Side-chain changes in a minibinder against head decoration protein D

The target is bacteriophage lambda head decoration protein D, from Flavobacteriaceae, possibly a single domain of it.

Target sequence: MSQVNLDGTPKEISTDNDSIVIKEVLIDIPGGKSLDVSGYTPTDVIKAGHIIIEETATGELKPLNVTDDEYVSLPSLHTYKGVLIATVLKSKPLASVMLSGDVNEAASPYPVPSGAKTALTHILFTQD

Starting binder sequence: SKEERLRREFNRRYKAGDKELFKELEEELKGVSSLEEKERMLERYQEKRAKLKREIEEYLRQQ

In silico complex, binder last:
Amino acid sequence: MSQVNLDGTPKEISTDNDSIVIKEVLIDIPGGKSLDVSGYTPTDVIKAGHIIIEETATGELKPLNVTDDEYVSLPSLHTYKGVLIATVLKSKPLASVMLSGDVNEAASPYPVPSGAKTALTHILFTQD
Amino acid sequence: SKEERLRREFNRRYKAGDKELFKELEEELKGVSSLEEKERMLERYQEKRAKLKREIEEYLRQQ
């Protein structure tokens, strides 16, 4: 059983399969936050471990887009924000985002860009 | 160490198998417009991933 928040909305709990990539969540944006998926093109499913970015002017959270199984460059006026905790559908993009914690990079959906690892100083990316 | 080798082998096998399961899910989702049907497909994909994990763990336990 993953963490449960007794004083608020229950923390979204990864399935056992998402726990292979999401090893520990220390700080998150709680579930129910809608991702802006309008620019995400490759699939109807966004897997746990996906890199989440933030548009600086709006605070809007988005999955970093992917082309040919690799993350695209960080778009202008965006920052790396965190990592998607649970696999979601684009048609129901209600998500929890890890801000601090431990990620098994070897099991991540796509190779994590070095810029993301540099910017996400509170997330440990391991190879196991 | 043996533990490190097993973890690397698990991650390699799991990532490869999950990639194939995800391709299957992507094909199944084509032409599907119902959110309810998409959720069932995602649930089946998650069940297949759980089975994949158990099969790899079983295999590696025997090594």
């Amino acid at each position: 059983m993953s963490q449960v928040n007794l004083d608020g909305t229950p923390k979204e709990i990864s399935t056992d399969n998402d726990s292979i990539v999401i090893k520990e969540v220390l700080i998150d944006i709680p579930g129910g936050k809608s991702l802006d998926v309008s620019g995400y093109t490759p699939t109807d499913v966004i897997k746990a471990g996906h890199i989440i970015i933030e548009e600086t002017a709006t605070g809007e959270l988005k999955p970093l887009n992917v082309t040919d199984d690799e993350y695209v460059s960080l778009p202008s006026l965006h920052t790396y924000k965190g990592v998607l905790i649970a696999t979601v559908l684009k048609s129901k993009p209600l998500a929890s985002v890890m801000l601090s914690g431990d990620v098994n990079e070897a099991a991540s959906p796509y190779p994590v860009p070095s810029g993301a690892k540099t910017a996400l100083t509170h997330i440990l990316f391991t190879q196991d | 160490s043996k533990e490190e080798r097993l973890r690397r082998e698990f991650n390699r096998r799991y990532k490869a198998g999950d990639k194939e399961l995800f391709k299957e899910l992507e094909e199944e989702l084509k032409g599907v417009s119902s959110l309810e049907e998409k959720e069932r497909m995602l649930e089946r994909y998650q069940e297949k991933r759980a089975k994949l994990k158990r099969e790899i763990e079983e295999y590696l336990r025997q090594q």

Every structure and outcome here is a computed prediction, with no laboratory measurement behind it.

Round 1. We begin with F22Y, in the binder's first helix, where the phenylalanine rests against target T43, V45 and K47. The change is predicted to impair binding. Tyrosine keeps V45 and K47 but loses T43, and binder N11 comes away from target A106. New contacts from binder L42 to target V88 and binder R49 to target T87 do not make up for this. The added hydroxyl probably fits poorly where a plain ring sat well.

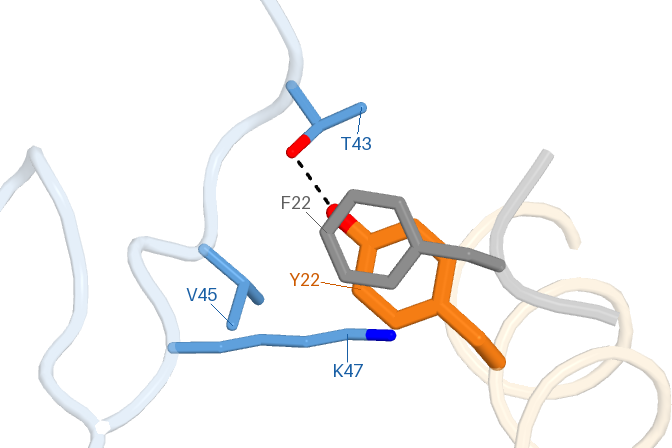
F22Y beside target T43, V45 and K47, with the old side chain in gray, the new one in orange and target residues in blue. In every panel, a dashed line is a polar contact in that particular model; a bond that most other predictions lack is treated as absent in the text.

Round 2. K53W is in the second helix, where the lysine lies against target I20. Predicted affinity is lower than for the baseline, our best design so far. Tryptophan touches target N17 and S19 as well as I20, and binder K15 gains a hydrogen bond to the backbone of target A106, while binder N11 loses contact with that residue. This largely polar patch may suit a flexible, charged chain better than a rigid ring.

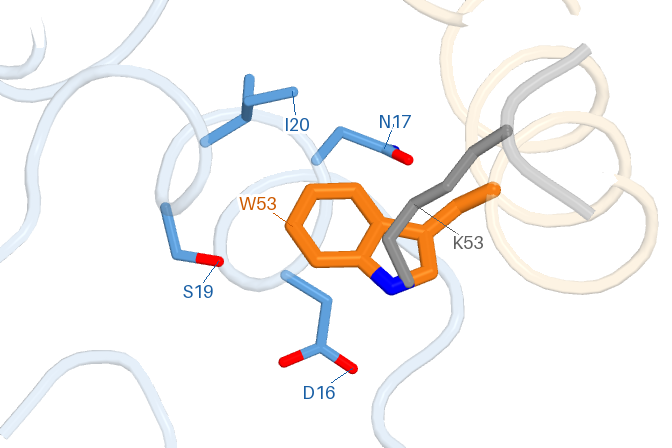
K53W with target D16, N17, S19 and I20.

Round 3. Q46Y replaces a second-helix glutamine that makes a backbone hydrogen bond with target N17. This is predicted to diminish binding. The bond survives, and tyrosine also leans on target N17 and T87 and hydrogen-bonds to target D18 and the T87 backbone. The contacts don't explain the result, a reminder that a busier interface need not be a better one.

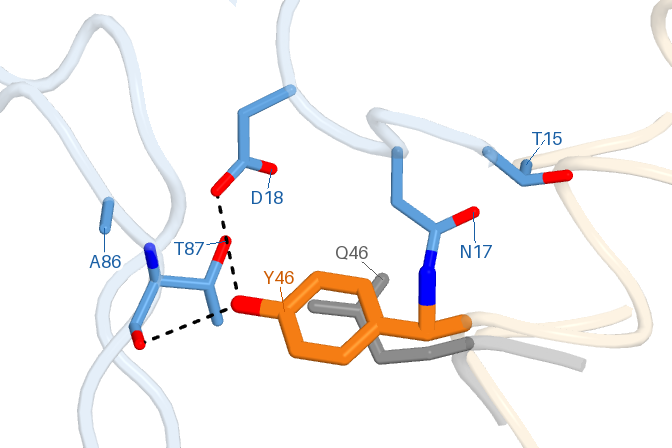
Q46Y with target T15, N17, D18, A86 and T87.

Round 4. Near the end of the first helix we have L29T, at a leucine that only grazes target D44 and V45. Predicted affinity is far lower. The binder can no longer be placed reliably on the target, so there are no new contacts to read. Threonine is shorter, branches close to the backbone and is less comfortable in a helix, so the damage may be to the binder's own shape.

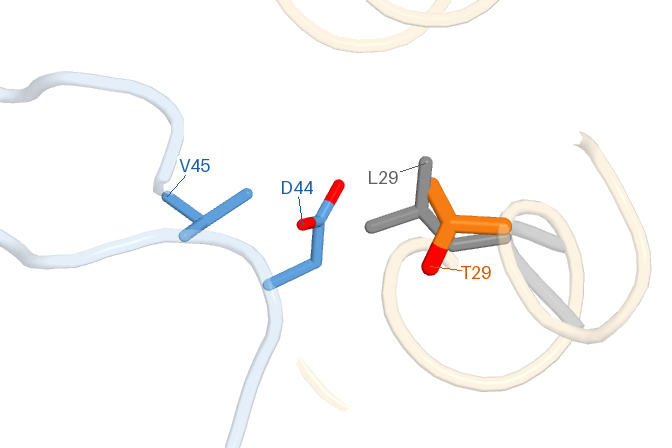
L29T with target D44 and V45.

Round 5. Next is E39W, at a second-helix glutamate that forms a salt bridge with target K92. The change is predicted to impair binding. Tryptophan spreads over target I13, L89 and K92, but it cannot pair with the lysine's charge. The added nonpolar contact seems a poor trade for the salt bridge.

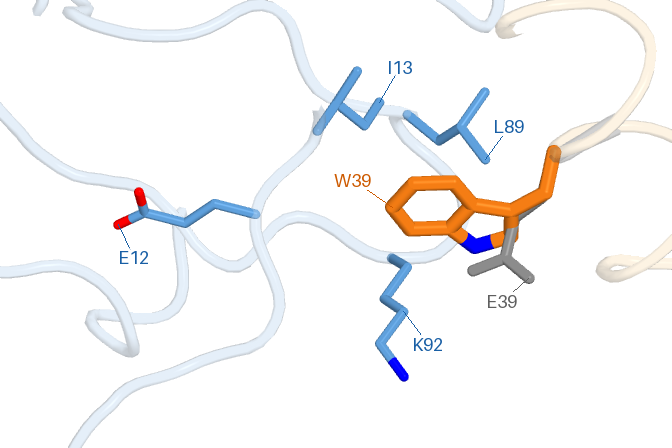
E39W with target E12, I13, L89 and K92.

Round 6. D18W takes us to the binder's first helix, where the aspartate pairs with target K47. It is predicted to diminish binding sharply. No dependable bound arrangement emerges. The change both removes a negative charge and adds a great deal of bulk, and either could be responsible.

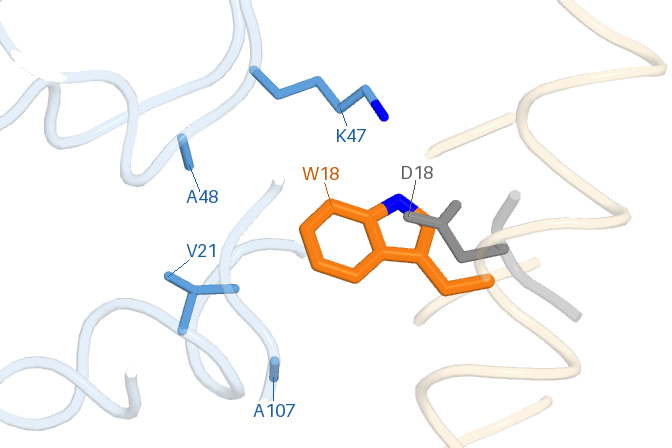
Binder D18W with target V21, K47, A48 and A107.

Round 7. In Y14G, the starting residue is a first-helix tyrosine whose ring lies on target I20. Predicted affinity is lower. Glycine hardly reaches I20, and the binder's F10, N11 and F22 lose the target's I20, A106 and T43, respectively. Binder K15 does gain a bond to the target A106 backbone, and binder L42 meets target T87. The likely costs are a less well covered I20 and a helix loosened by glycine.

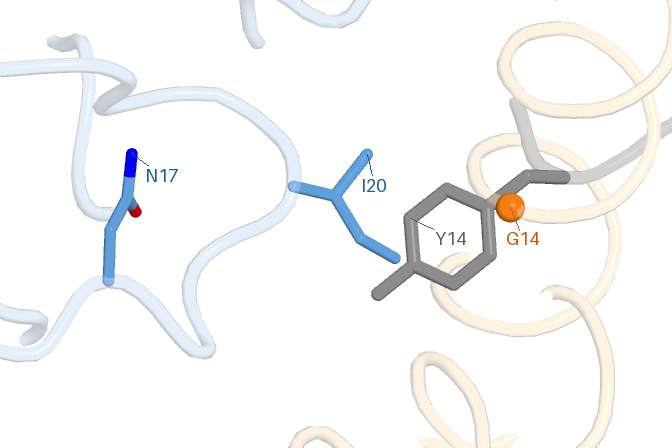
Y14G with target N17 and I20.

Round 8. E39A returns to the binder glutamate that pairs with target K92. This change is predicted to impair binding. Alanine merely brushes target L89, and the salt bridge is gone. A large and a small uncharged residue now give the same result, which suggests that the charge is what counts here.

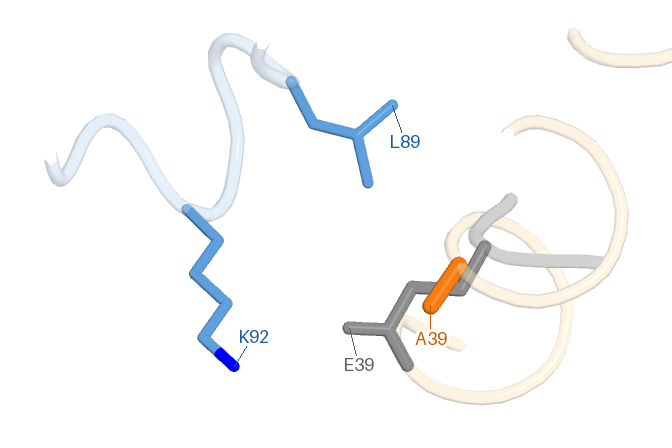
E39A with target L89 and K92.

Round 9. K38F sits in the second helix, where the lysine lies along target L89. Predicted affinity falls steeply. The modelled complex is too uncertain for us to read its contacts. A ring might seem a natural partner for leucine, but lysine offers a flexible nonpolar stem plus a charged tip, and the site may need that combination.

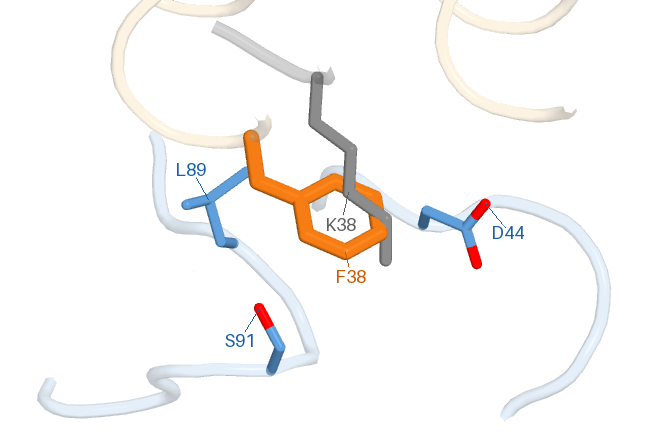
K38F with target D44, L89 and S91.

Round 10. With Y45W we alter a second-helix tyrosine that is only just in contact with target K47. Predicted binding is essentially unchanged. Tryptophan settles against target K47 and T87, so there appears to be room for it, though little reward. After these rounds, the baseline is still the starting design.

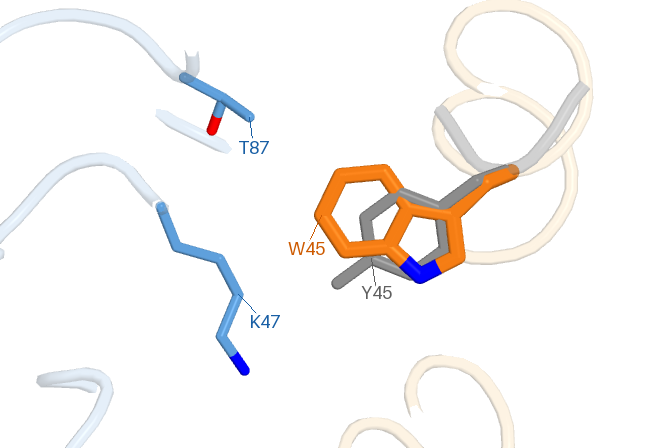
Y45W with target K47 and T87.

Round 11. R49L replaces a second-helix arginine that rests on target N17 and forms a salt bridge with target D18. The change is predicted to improve binding, and it becomes part of the baseline. Leucine makes no consistent contact with the target in this model, so the contacts don't account for the gain. Perhaps it steadies the helix, or spares the cost of confining a long, charged side chain.

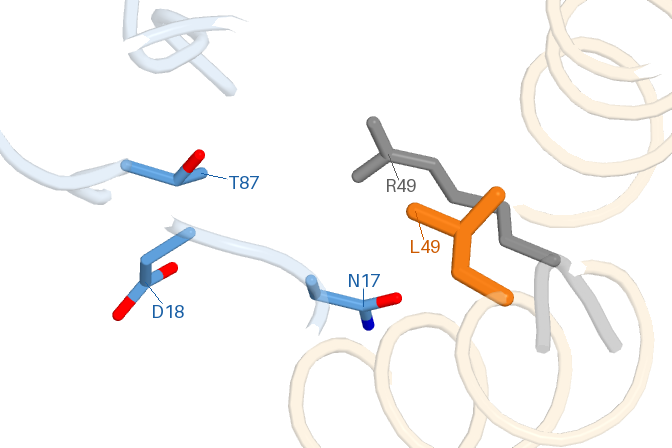
R49L with target N17, D18 and T87.

Round 12. On that baseline we try D18R, at the binder aspartate that bridges to target K47. It is predicted to impair binding severely. Arginine hydrogen-bonds to the backbone of target A107 and S108, while binder K15 gives up its own bond to S108 and leans on A107. As with tryptophan, a larger residue has replaced the acid, and this one brings a positive charge near the target's lysine. The site probably needs a small, negative partner for K47.

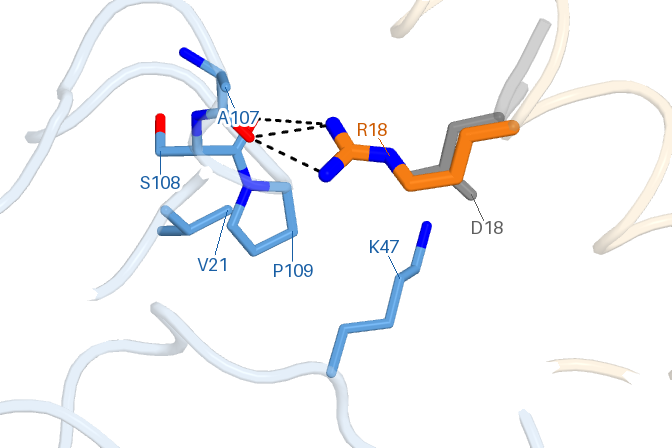
Binder D18R with target V21, K47, A107, S108 and P109.

Round 13. K38L revisits the binder lysine lying along target L89. Predicted affinity is much lower. Leucine still touches L89, so a lost contact is not the explanation. Both leucine and phenylalanine remove the positive charge, which may matter for nearby target D44 or for the binder's own acidic residues, although no salt bridge to the target is seen.

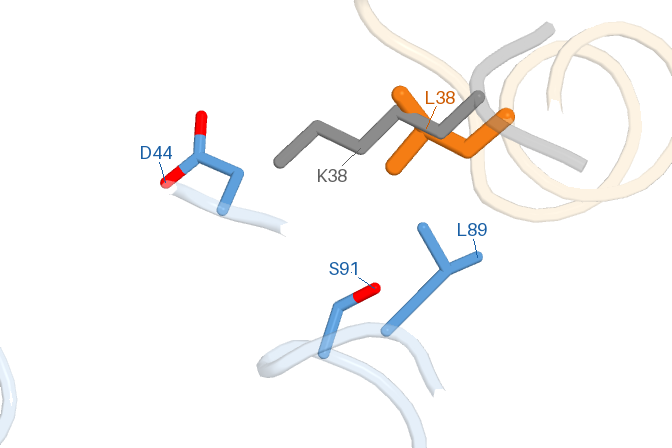
K38L with target D44, L89 and S91.

Round 14. Now comes K53R, at the binder lysine beside target I20. This is predicted to boost binding, and we carry it forward with R49L. Arginine keeps the I20 contact, while binder L42 gains target V45 and binder Q46 adds a hydrogen bond to target N17. Unlike tryptophan, arginine preserves the charge and flexibility, and it may seat the second helix better.

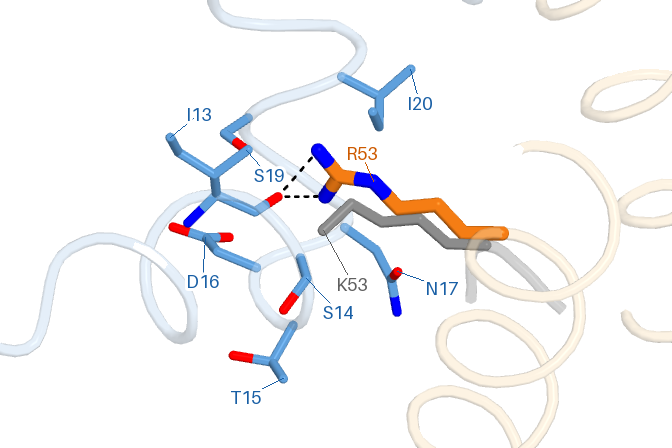
K53R with target I13, S14, T15, D16, N17, S19 and I20.

Round 15. R7H, early in the first helix, changes an arginine that touches target D128 and forms a salt bridge with it. Predicted affinity stays about level, and the baseline keeps arginine. Histidine contacts target L6 and D128 without the bridge, and binder R54 picks up target I13. Either the bridge to this terminal residue is worth little, or the new contacts offset its loss.

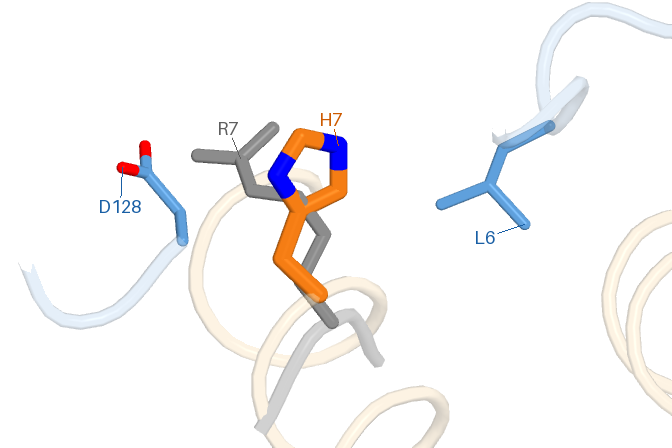
R7H with target L6 and D128.

Round 16. L25M concerns a first-helix leucine that, in the current baseline, only skims target V45. It is predicted to leave binding much as it was, and is not kept. Methionine makes fuller contact with V45, but the two nonpolar side chains seem to serve equally well.

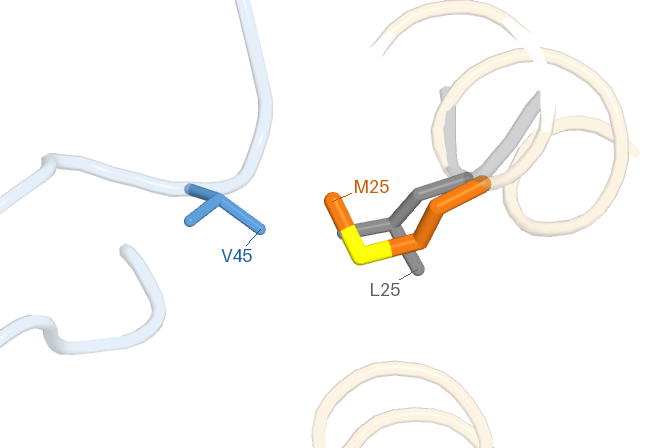
L25M with target V45.

Round 17. L35E lies near the start of the second helix, where the leucine rests against target K92. Predicted affinity is higher, so the change joins the baseline. Glutamate hydrogen-bonds to target S91. Binder E26 also meets target D44 and bonds to its backbone, although this brings like charges close together. An acid plausibly suits this serine- and lysine-bearing loop better than leucine does, and negative charge is generally favorable at the start of a helix.

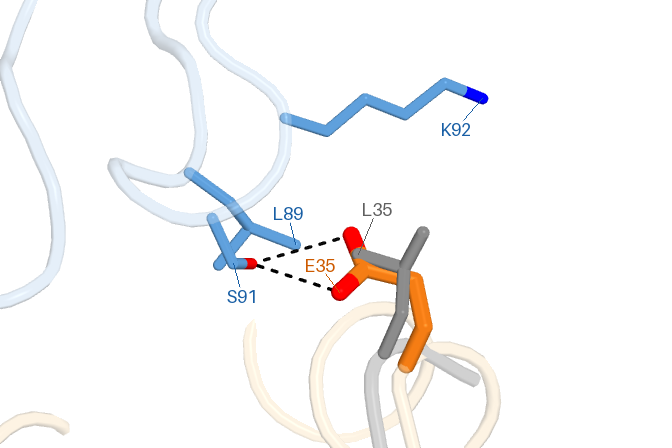
L35E with target L89, S91 and K92.

Round 18. K15R changes a first-helix lysine that hydrogen-bonds to the backbone of target S108. The predicted effect on binding is negligible, and lysine stays. Arginine bonds to the backbone of target A106 instead, apparently exchanging one interaction for another of similar worth.

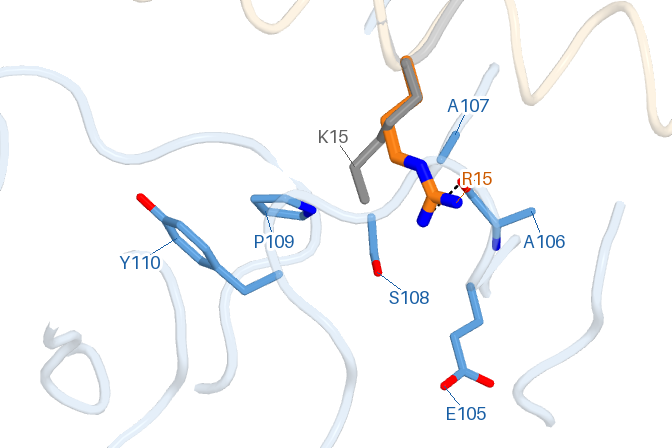
K15R with target E105, A106, A107, S108, P109 and Y110.

The best design overall is the baseline from round 17, carrying L35E+R49L+K53R. Its predicted binding is far better than that of the starting design, and its interface is modelled with confidence.

Final binder sequence: SKEERLRREFNRRYKAGDKELFKELEEELKGVSSEEEKERMLERYQEKLAKLRREIEEYLRQQ

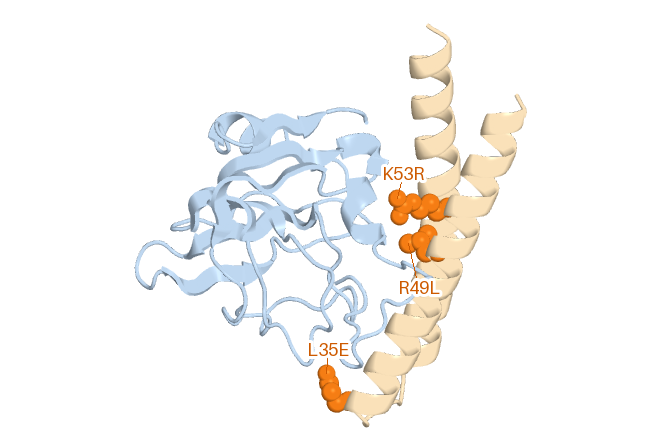
The whole final complex, with the target in pale blue, the binder in pale orange and the side chains that differ from the start as orange spheres.

So what does this target want? The predictions favor nonpolar cover for its exposed hydrophobic residues. Binder F10 and Y14, joined by R53, cover target I20. Binder F22 sits on target T43, V45 and K47, and binder L42 spans target V45 and L89. Of the residues tried, phenylalanine is preferred at binder position 22, tyrosine at 14 and arginine at 53.

They also favor acids facing the target's lysines, with binder D18 opposite K47 and binder E39 opposite K92. The binder does best with lysine at 38, beside target L89, and glutamate at 35, bonding to target S91. Binder N11 and Q46 supply hydrogen bonds to target N104 and N17. Leucine is favored at binder position 49, where it touches target N17 in the final model, and at 29, where it may support the fold. Binder positions 7, 15, 25 and 45 tolerate the one alternative tried at each.

The predictions argue against removing the charge at binder positions 18, 38 or 39, against glycine at 14 or threonine at 29, and against bulky aromatics at 46 or 53, even when those rings add contacts. Salt bridges need judging one at a time: those to target K47 and K92 appear worth protecting, while those to target D18 and D128 can be given up with no predicted loss of binding.